# A helical minibinder against a reverse transcriptase N-terminal domain

A phenylalanine on a helix, with a lysine about a turn away on either side, marks this site on a reverse transcriptase N-terminal domain-containing protein from Bangiaceae.

Target: MMKWNNIVWKDKEIWLYKFQRKIFNLSKMGDMKTVFFIQKQLIEHENAKFLAVRKVTQDNLGKRTAGVDGISLLTPDERMDLVKNIKIDQHSDKILRVTIPKPNGSVRNLGIPTIRDRAKQCLVKFALEPQYEAFF

Starting binder: EEDEEEEDEDEEFEKDYQDFKSLLRILIRYSKKGLKALKENLEEIEEEIEEEEGNGEDKEEDEELKKQIEEIIEYLEQVKKESENLLQ

The predicted pose of the binder on its target:
């Protein structure tokens, strides 16, 4: 029903900003019970999941050589599936072994974290960063 | 009854706090795993760049890849450090 290319990102970005500002202010006030509750809501929210997947799949450093961030690009449908299925748990994927061309025409093997694990990281960081900024 | 509600709130807080600590440990573990792999990539690329002295096009391409990897490493190092600080 919803397709990746039709998403209105502005509303999700505003939502995240408001949630992060709330976490920051509550952390400053020392209301850690509410901070932990709101952090849990953020991590479970679809908006945060969409923004995390976007960040790890679209905000790469460039496309000149299919760099590290570009090698495991997901199709729009795969990005939607990742958003639907992302869950913070104890599981981590094996490191991906990918090949990219060297300048001399041969190939280079790289070990990179999967897009799924990087998205989980990003999602959790959305919740923790405003708390860290309030204290440090 | 009010005492039961207060105990339920204390139990909920303790659960949320344990969930928070679990998130920090997960984030640290993901960061360590990614950092190990990326630092191994970086060492390999740096050796290849040294061997490419005298071929500016090959060296420039590998320097760009090195920069991309270094930026991801810096991000993961920051995430790991912040999570470790919050866990203390």

The 88-residue minibinder lays two helices against the target, the first passing over that phenylalanine, Phe36. Every structure and every effect on binding is a computational judgment, with nothing measured. Each mutant is made from, and compared with, the best design so far, called the incumbent.

## 1. K15R and Y75G

Binder Lys15, in the first helix, sits near the like charge of target Lys40, while Tyr75, in the second, rests against target Lys125. If K15R and Y75G are applied, predicted binding goes down. No reliable complex emerges. Arginine keeps the positive charge and glycine may loosen the helix, but their effects cannot be separated.

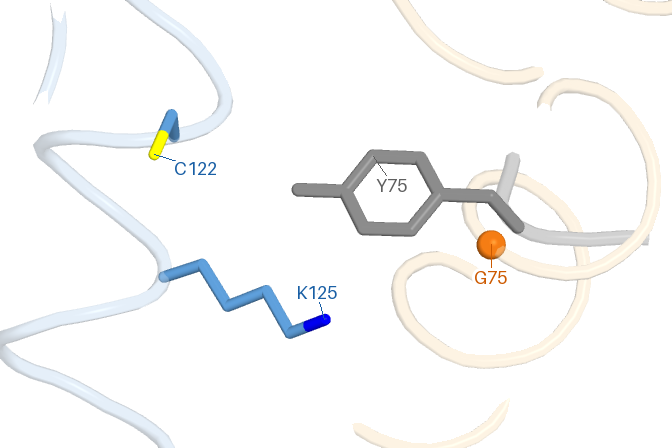
Y75G near target Cys122 and Lys125, with the old side chain gray, the new orange and target residues blue. Only one of the repeated predictions is pictured each time, with dashes for its possible hydrogen bonds; the text counts only contacts that most of the models share.

## 2. R29Q and N41T

In the binder's first helix, Arg29 hydrogen-bonds to the target backbone at Gln90, and Asn41 does so at Gly111 while touching Leu110. Here R29Q and N41T are examined. Modelled binding is diminished. The binder's placement is uncertain; either shorter side chain might fail to reach its backbone partner.

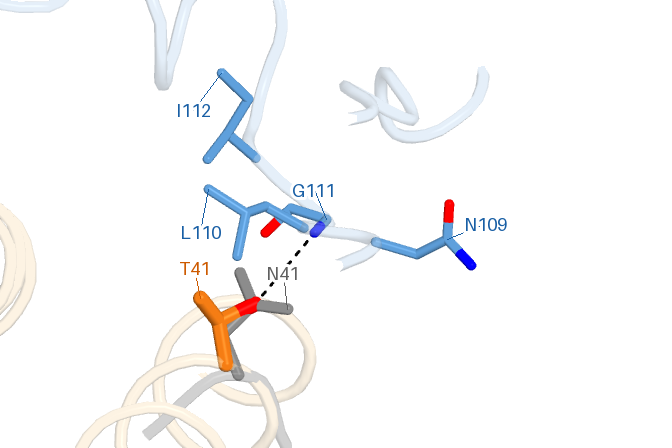
N41T beside target Leu110 and Gly111.

## 3. A37M, L38M and N41D

Binder Ala37 meets target Ile95 and Gly111, Leu38 meets Pro113, and Asn41 meets Leu110 and Gly111. Once A37M, L38M and N41D are in the sequence, predicted affinity is much lower. Methionine may crowd the space that alanine fits, but without a trustworthy structure no single mutation can be blamed.

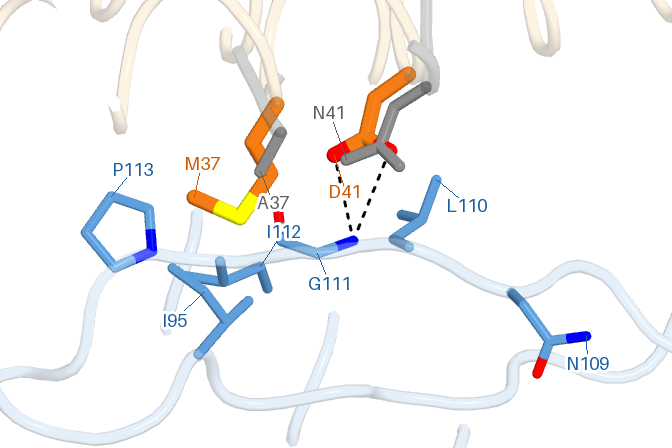
A37M and N41D near target Ile95, Leu110 and Gly111.

## 4. I26E and E64L

Binder Ile26 leans on target Gln90, and Glu64, in the second helix, grazes target Arg64. With I26E and E64L applied, binding is expected to fall. The new contacts are unresolved. Losing either a nonpolar contact or an acid near arginine could contribute.

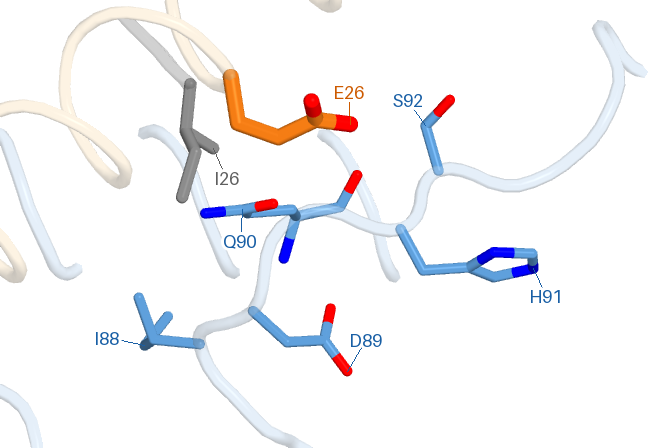
I26E beside the target loop around Gln90.

## 5. D16E, S22F and L65R

Binder Asp16 skims target Phe36, Phe37 and Lys40, Ser22 skims Gln90, and Leu65 lies against Ile100 and Arg108. Here D16E, S22F and L65R are examined. Computed binding is greatly diminished. The model settles on no clear arrangement, so repulsion between the new arginine and target Arg108 is only one possibility.

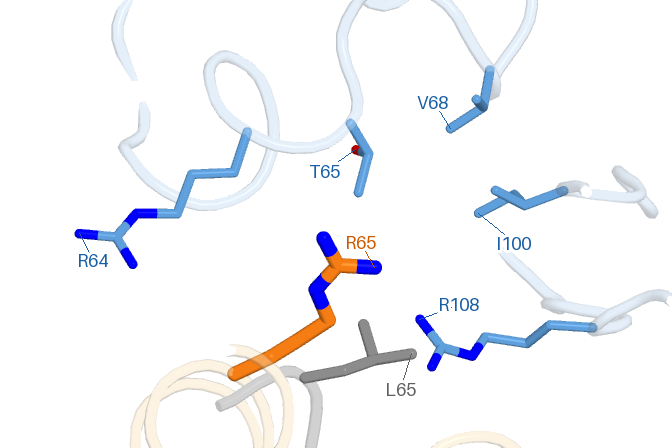
L65R near target Val68, Ile100 and Arg108.

## 6. Y30I

Binder Tyr30, midway along the first helix, hydrogen-bonds to the target backbone at Asp89 and His91 and touches His91, Ser92, Lys120 and Gln121. Once Y30I is in place, predicted affinity is higher, and this mutant becomes the incumbent.

Ile30 gives up both hydrogen bonds and sits against target Asp117 and Gln121, while binder Asn41 gains a bond to the backbone of target Asn109. The compact side chain may let the whole helix seat better.

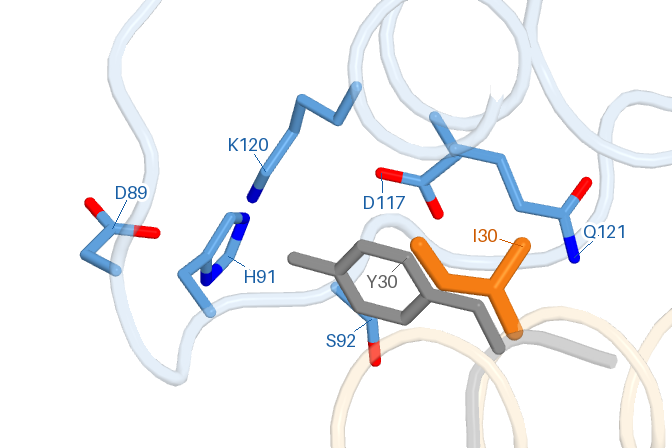
Y30I among target Asp89, His91, Asp117 and Gln121.

## 7. F13Q

Early in the first helix, binder Phe13 contacts target Lys33 and Phe36. If F13Q is applied, modelled binding goes down. Glutamine keeps only the Lys33 contact, suggesting that the meeting of the two aromatic residues matters.

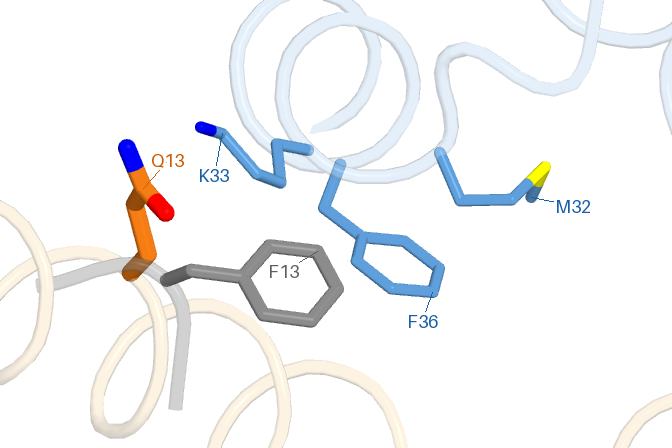
F13Q beside target Lys33 and Phe36.

## 8. F13Y, I30Q and N41Y

Binder Phe13 touches target Lys33 and Phe36, Ile30 touches Asp117 and Gln121, and Asn41 bonds to the backbone of Asn109 and Gly111. Here F13Y, I30Q and N41Y are examined. Predicted binding is sharply diminished. No dependable geometry results. Tyrosine may be too bulky beside the target strand, though the other mutations could share the blame.

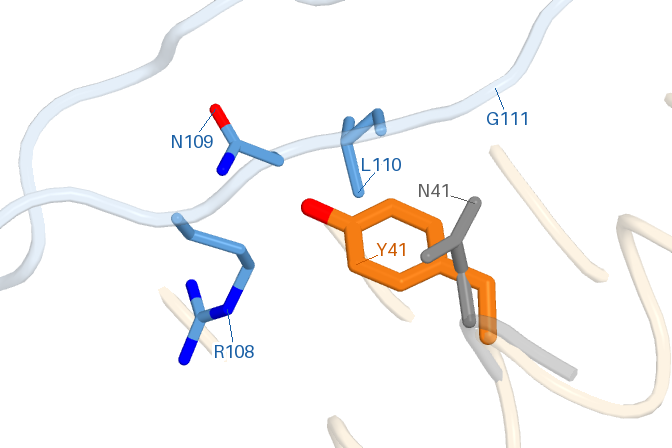
N41Y, laid onto the earlier design's pose, beside target Arg108 through Gly111.

## 9. E82A

Late in the second helix, binder Glu82 rests on target Tyr132, near the like charge of Glu129. Once E82A is in the sequence, computed affinity is much lower.

Alanine still touches Tyr132, but distant contacts shift. Binder Asp16 and Asp19 gain salt bridges to target Lys40, while Phe20, Leu23 and Asn41 lose contacts with target Gln131, Ile43 and Asn109, respectively. Side-chain bulk here may matter more than relief of repulsion.

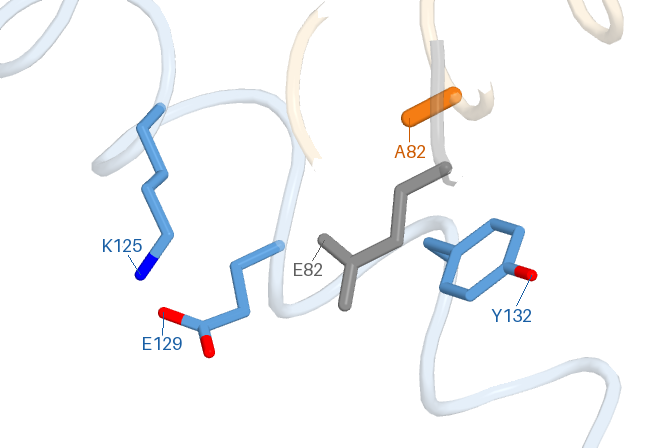
E82A near target Glu129 and Tyr132.

## 10. L65A and E82K

Binder Leu65 lies against target Arg108, and Glu82 against Tyr132, near Glu129. If L65A and E82K are applied, predicted binding drops steeply. The complex is too uncertain to read. Lysine could complement Glu129, but any such benefit fails to rescue a mutant that also sheds leucine's nonpolar surface.

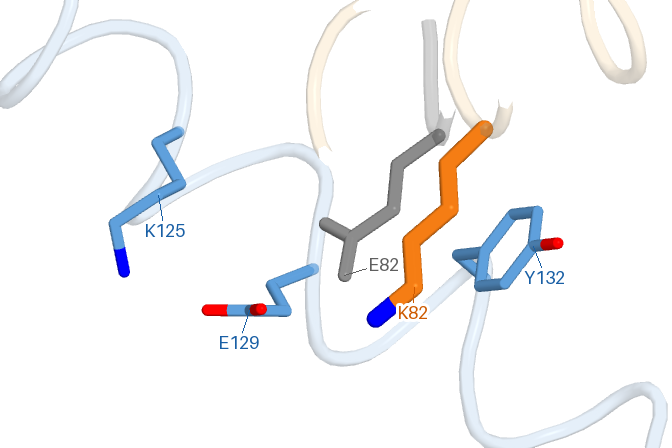
E82K near target Lys125, Glu129 and Tyr132.

## 11. G34V and A37P

Binder Gly34 brushes target Ile95 and Pro113, and Ala37 fits against Ile95 and Gly111. Here G34V and A37P are examined. Modelled binding is greatly diminished. No convincing fit is found. Proline may kink the first helix, and valine may crowd a close approach.

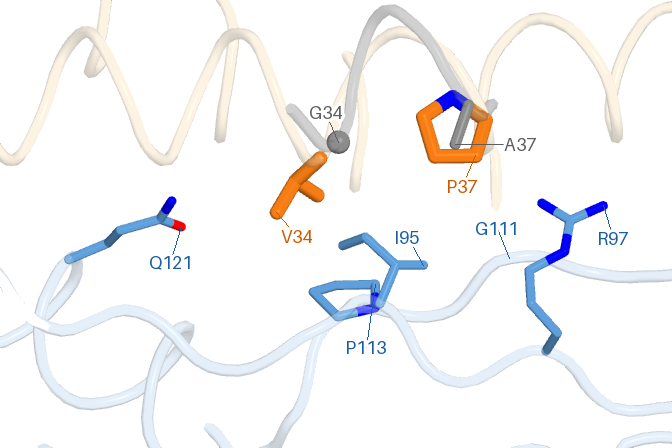
A37P and G34V near target Ile95, Gly111 and Pro113.

## 12. N41D and Y75F

Binder Asn41 touches target Leu110 and bonds to the backbone on either side, while Tyr75 only grazes target Gln121, Cys122 and Lys125. Once N41D and Y75F are present, predicted affinity is higher, and both are carried forward.

Asp41 keeps the Gly111 bond but not the one to Asn109, Phe75 settles against all three of its neighbors, and binder Glu9 gains a salt bridge to target Lys33. Removing the hydroxyl may let the ring sit closer, although neither mutation is tested alone.

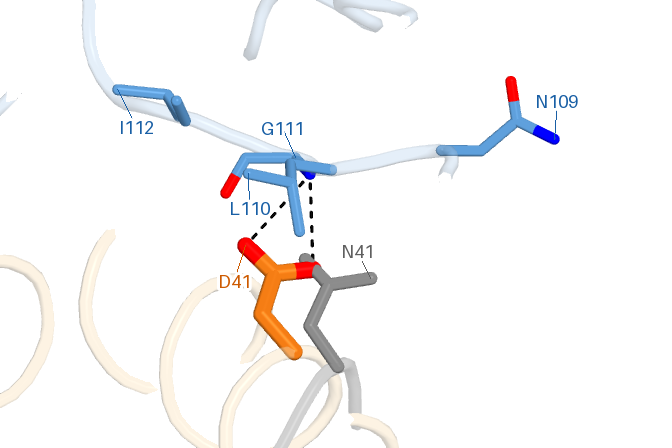
N41D beside target Asn109, Leu110 and Gly111.

## 13. D16N

Binder Asp16 makes only glancing contact with target Phe36. If D16N is applied, computed binding stays about flat, and the incumbent stands. Asparagine merely brushes target Phe36, Phe37 and Lys40, so the charge seems to matter little in this setting.

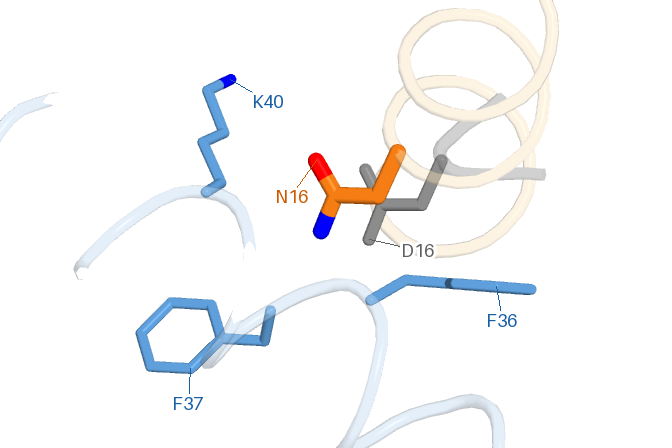
D16N near target Phe36, Phe37 and Lys40.

## 14. F13V

Binder Phe13 still spans target Lys33 and Phe36. Here V replaces F in the mutation F13V, and predicted binding is diminished. Like glutamine, valine loses Phe36. Nonpolar character apparently does not suffice without the ring's reach.

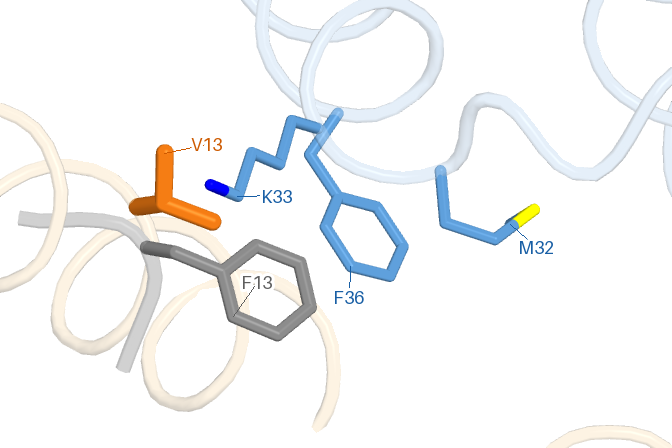
F13V beside target Lys33 and Phe36.

## 15. L27P, Q68S and L76E

Binder Leu27 rests on target Gln121 and Val124. In the second helix, Gln68 skims target Arg64 and Thr65, and Leu76 skims Pro113 and Gln121. Once L27P, Q68S and L76E are introduced, expected affinity is essentially unchanged, and none is kept.

Pro27 retains Val124, and both its backbone and Glu76 hydrogen-bond to Gln121; Ser68 stays peripheral. These gains may offset lost contacts with target Lys33 and Pro103.

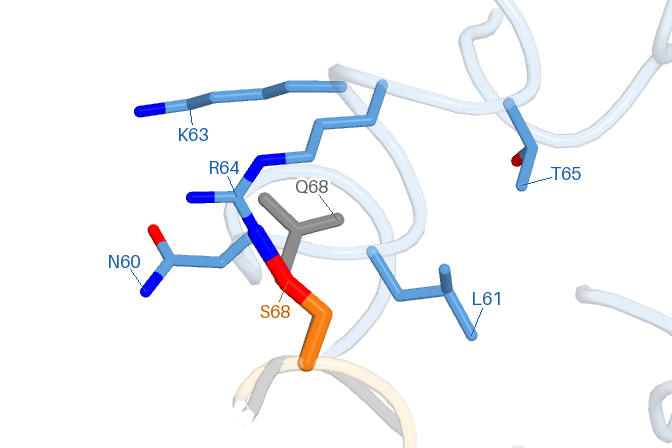
Q68S near target Leu61, Arg64 and Thr65.

## 16. D16N, Y17K and F20M

Three binder residues surround target Phe36: Asp16 grazes it, Tyr17 leans on it, and Phe20 touches it along with target Gln39, Leu128 and Gln131. If D16N, Y17K and F20M are applied, predicted binding goes up, giving a new incumbent.

All three now contact Phe36, and Asn16 hydrogen-bonds to target Lys40. Met20 keeps Gln39 and exchanges Leu128 and Gln131 for target Ile43. Since D16N alone is neutral, the gain probably needs one or both of the others, whose flexible chains may permit a closer fit.

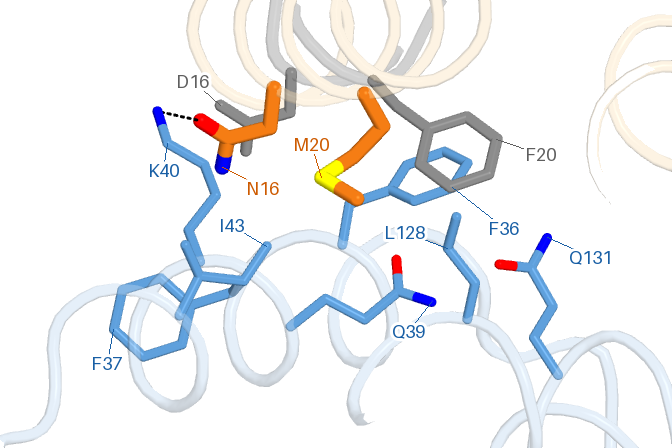
F20M and D16N among target Phe36, Gln39, Lys40 and Ile43.

## 17. D10E and L24V

Binder Asp10 lightly touches target Lys33, and Leu24 meets target Leu128. Here D10E and L24V are examined. Computed binding is diminished.

Glu10 finds no lasting partner. Val24 retains Leu128, but the second helix loses contacts with target Arg118, Gln121 and Cys122. The shorter, branched valine may alter how the helices sit, though its effect is not isolated.

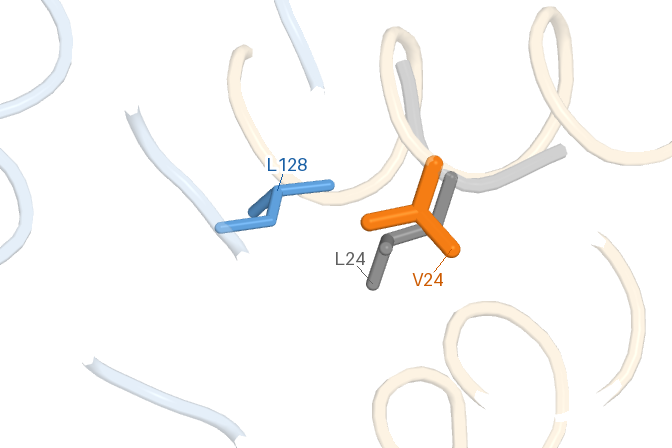
L24V beside target Leu128.

## 18. E82L

Binder Glu82 still lies on target Tyr132, near Glu129. Once E82L is in the sequence, predicted affinity is about the same, and the incumbent remains.

Leucine contacts target Leu128, Glu129 and Tyr132, while binder Gln78 and Val79 lose target Lys125. Set beside the alanine mutant, this suggests that size counts for more than charge.

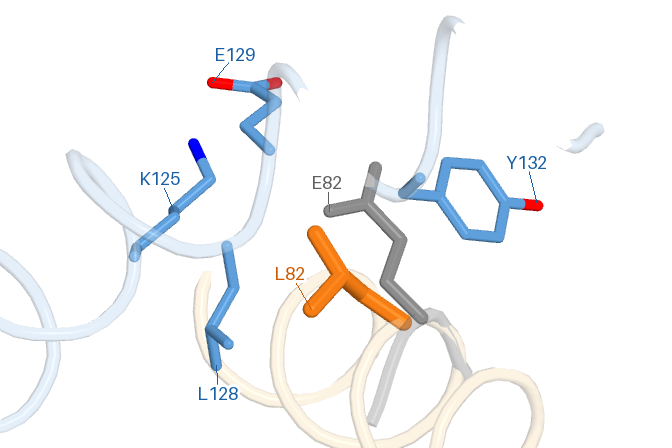
E82L among target Leu128, Glu129 and Tyr132.

## What the target asks of a binder

The best design is mutant 16, which carries D16N, Y17K, F20M, Y30I, N41D and Y75F. It is predicted to bind far better than the start, through a confidently modelled interface.

Final binder: EEDEEEEDEDEEFEKNKQDMKSLLRILIRISKKGLKALKEDLEEIEEEIEEEEGNGEDKEEDEELKKQIEEIIEFLEQVKKESENLLQ

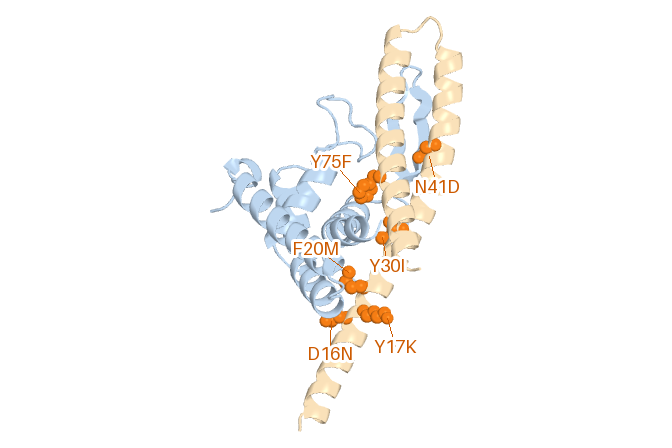
The final complex, with the target pale blue, the binder pale orange and side chains that differ from the start as orange spheres.

Around target Phe36, the predictions favor phenylalanine at binder position 13, with Asn16, Lys17 and Met20 as a group. Beside target Gln121, they prefer compact isoleucine to tyrosine at position 30. They also favor binder Phe75 there in combination with Asp41 on the target strand. Against target Tyr132, position 82 suits a side chain the size of glutamate or leucine.

The predictions argue against glutamine or valine at binder position 13 and alanine at 82. Less firmly, because these mutations come in groups, they discourage shortening Leu24, replacing Leu65, and putting bulk or proline where Gly34 and Ala37 approach the target.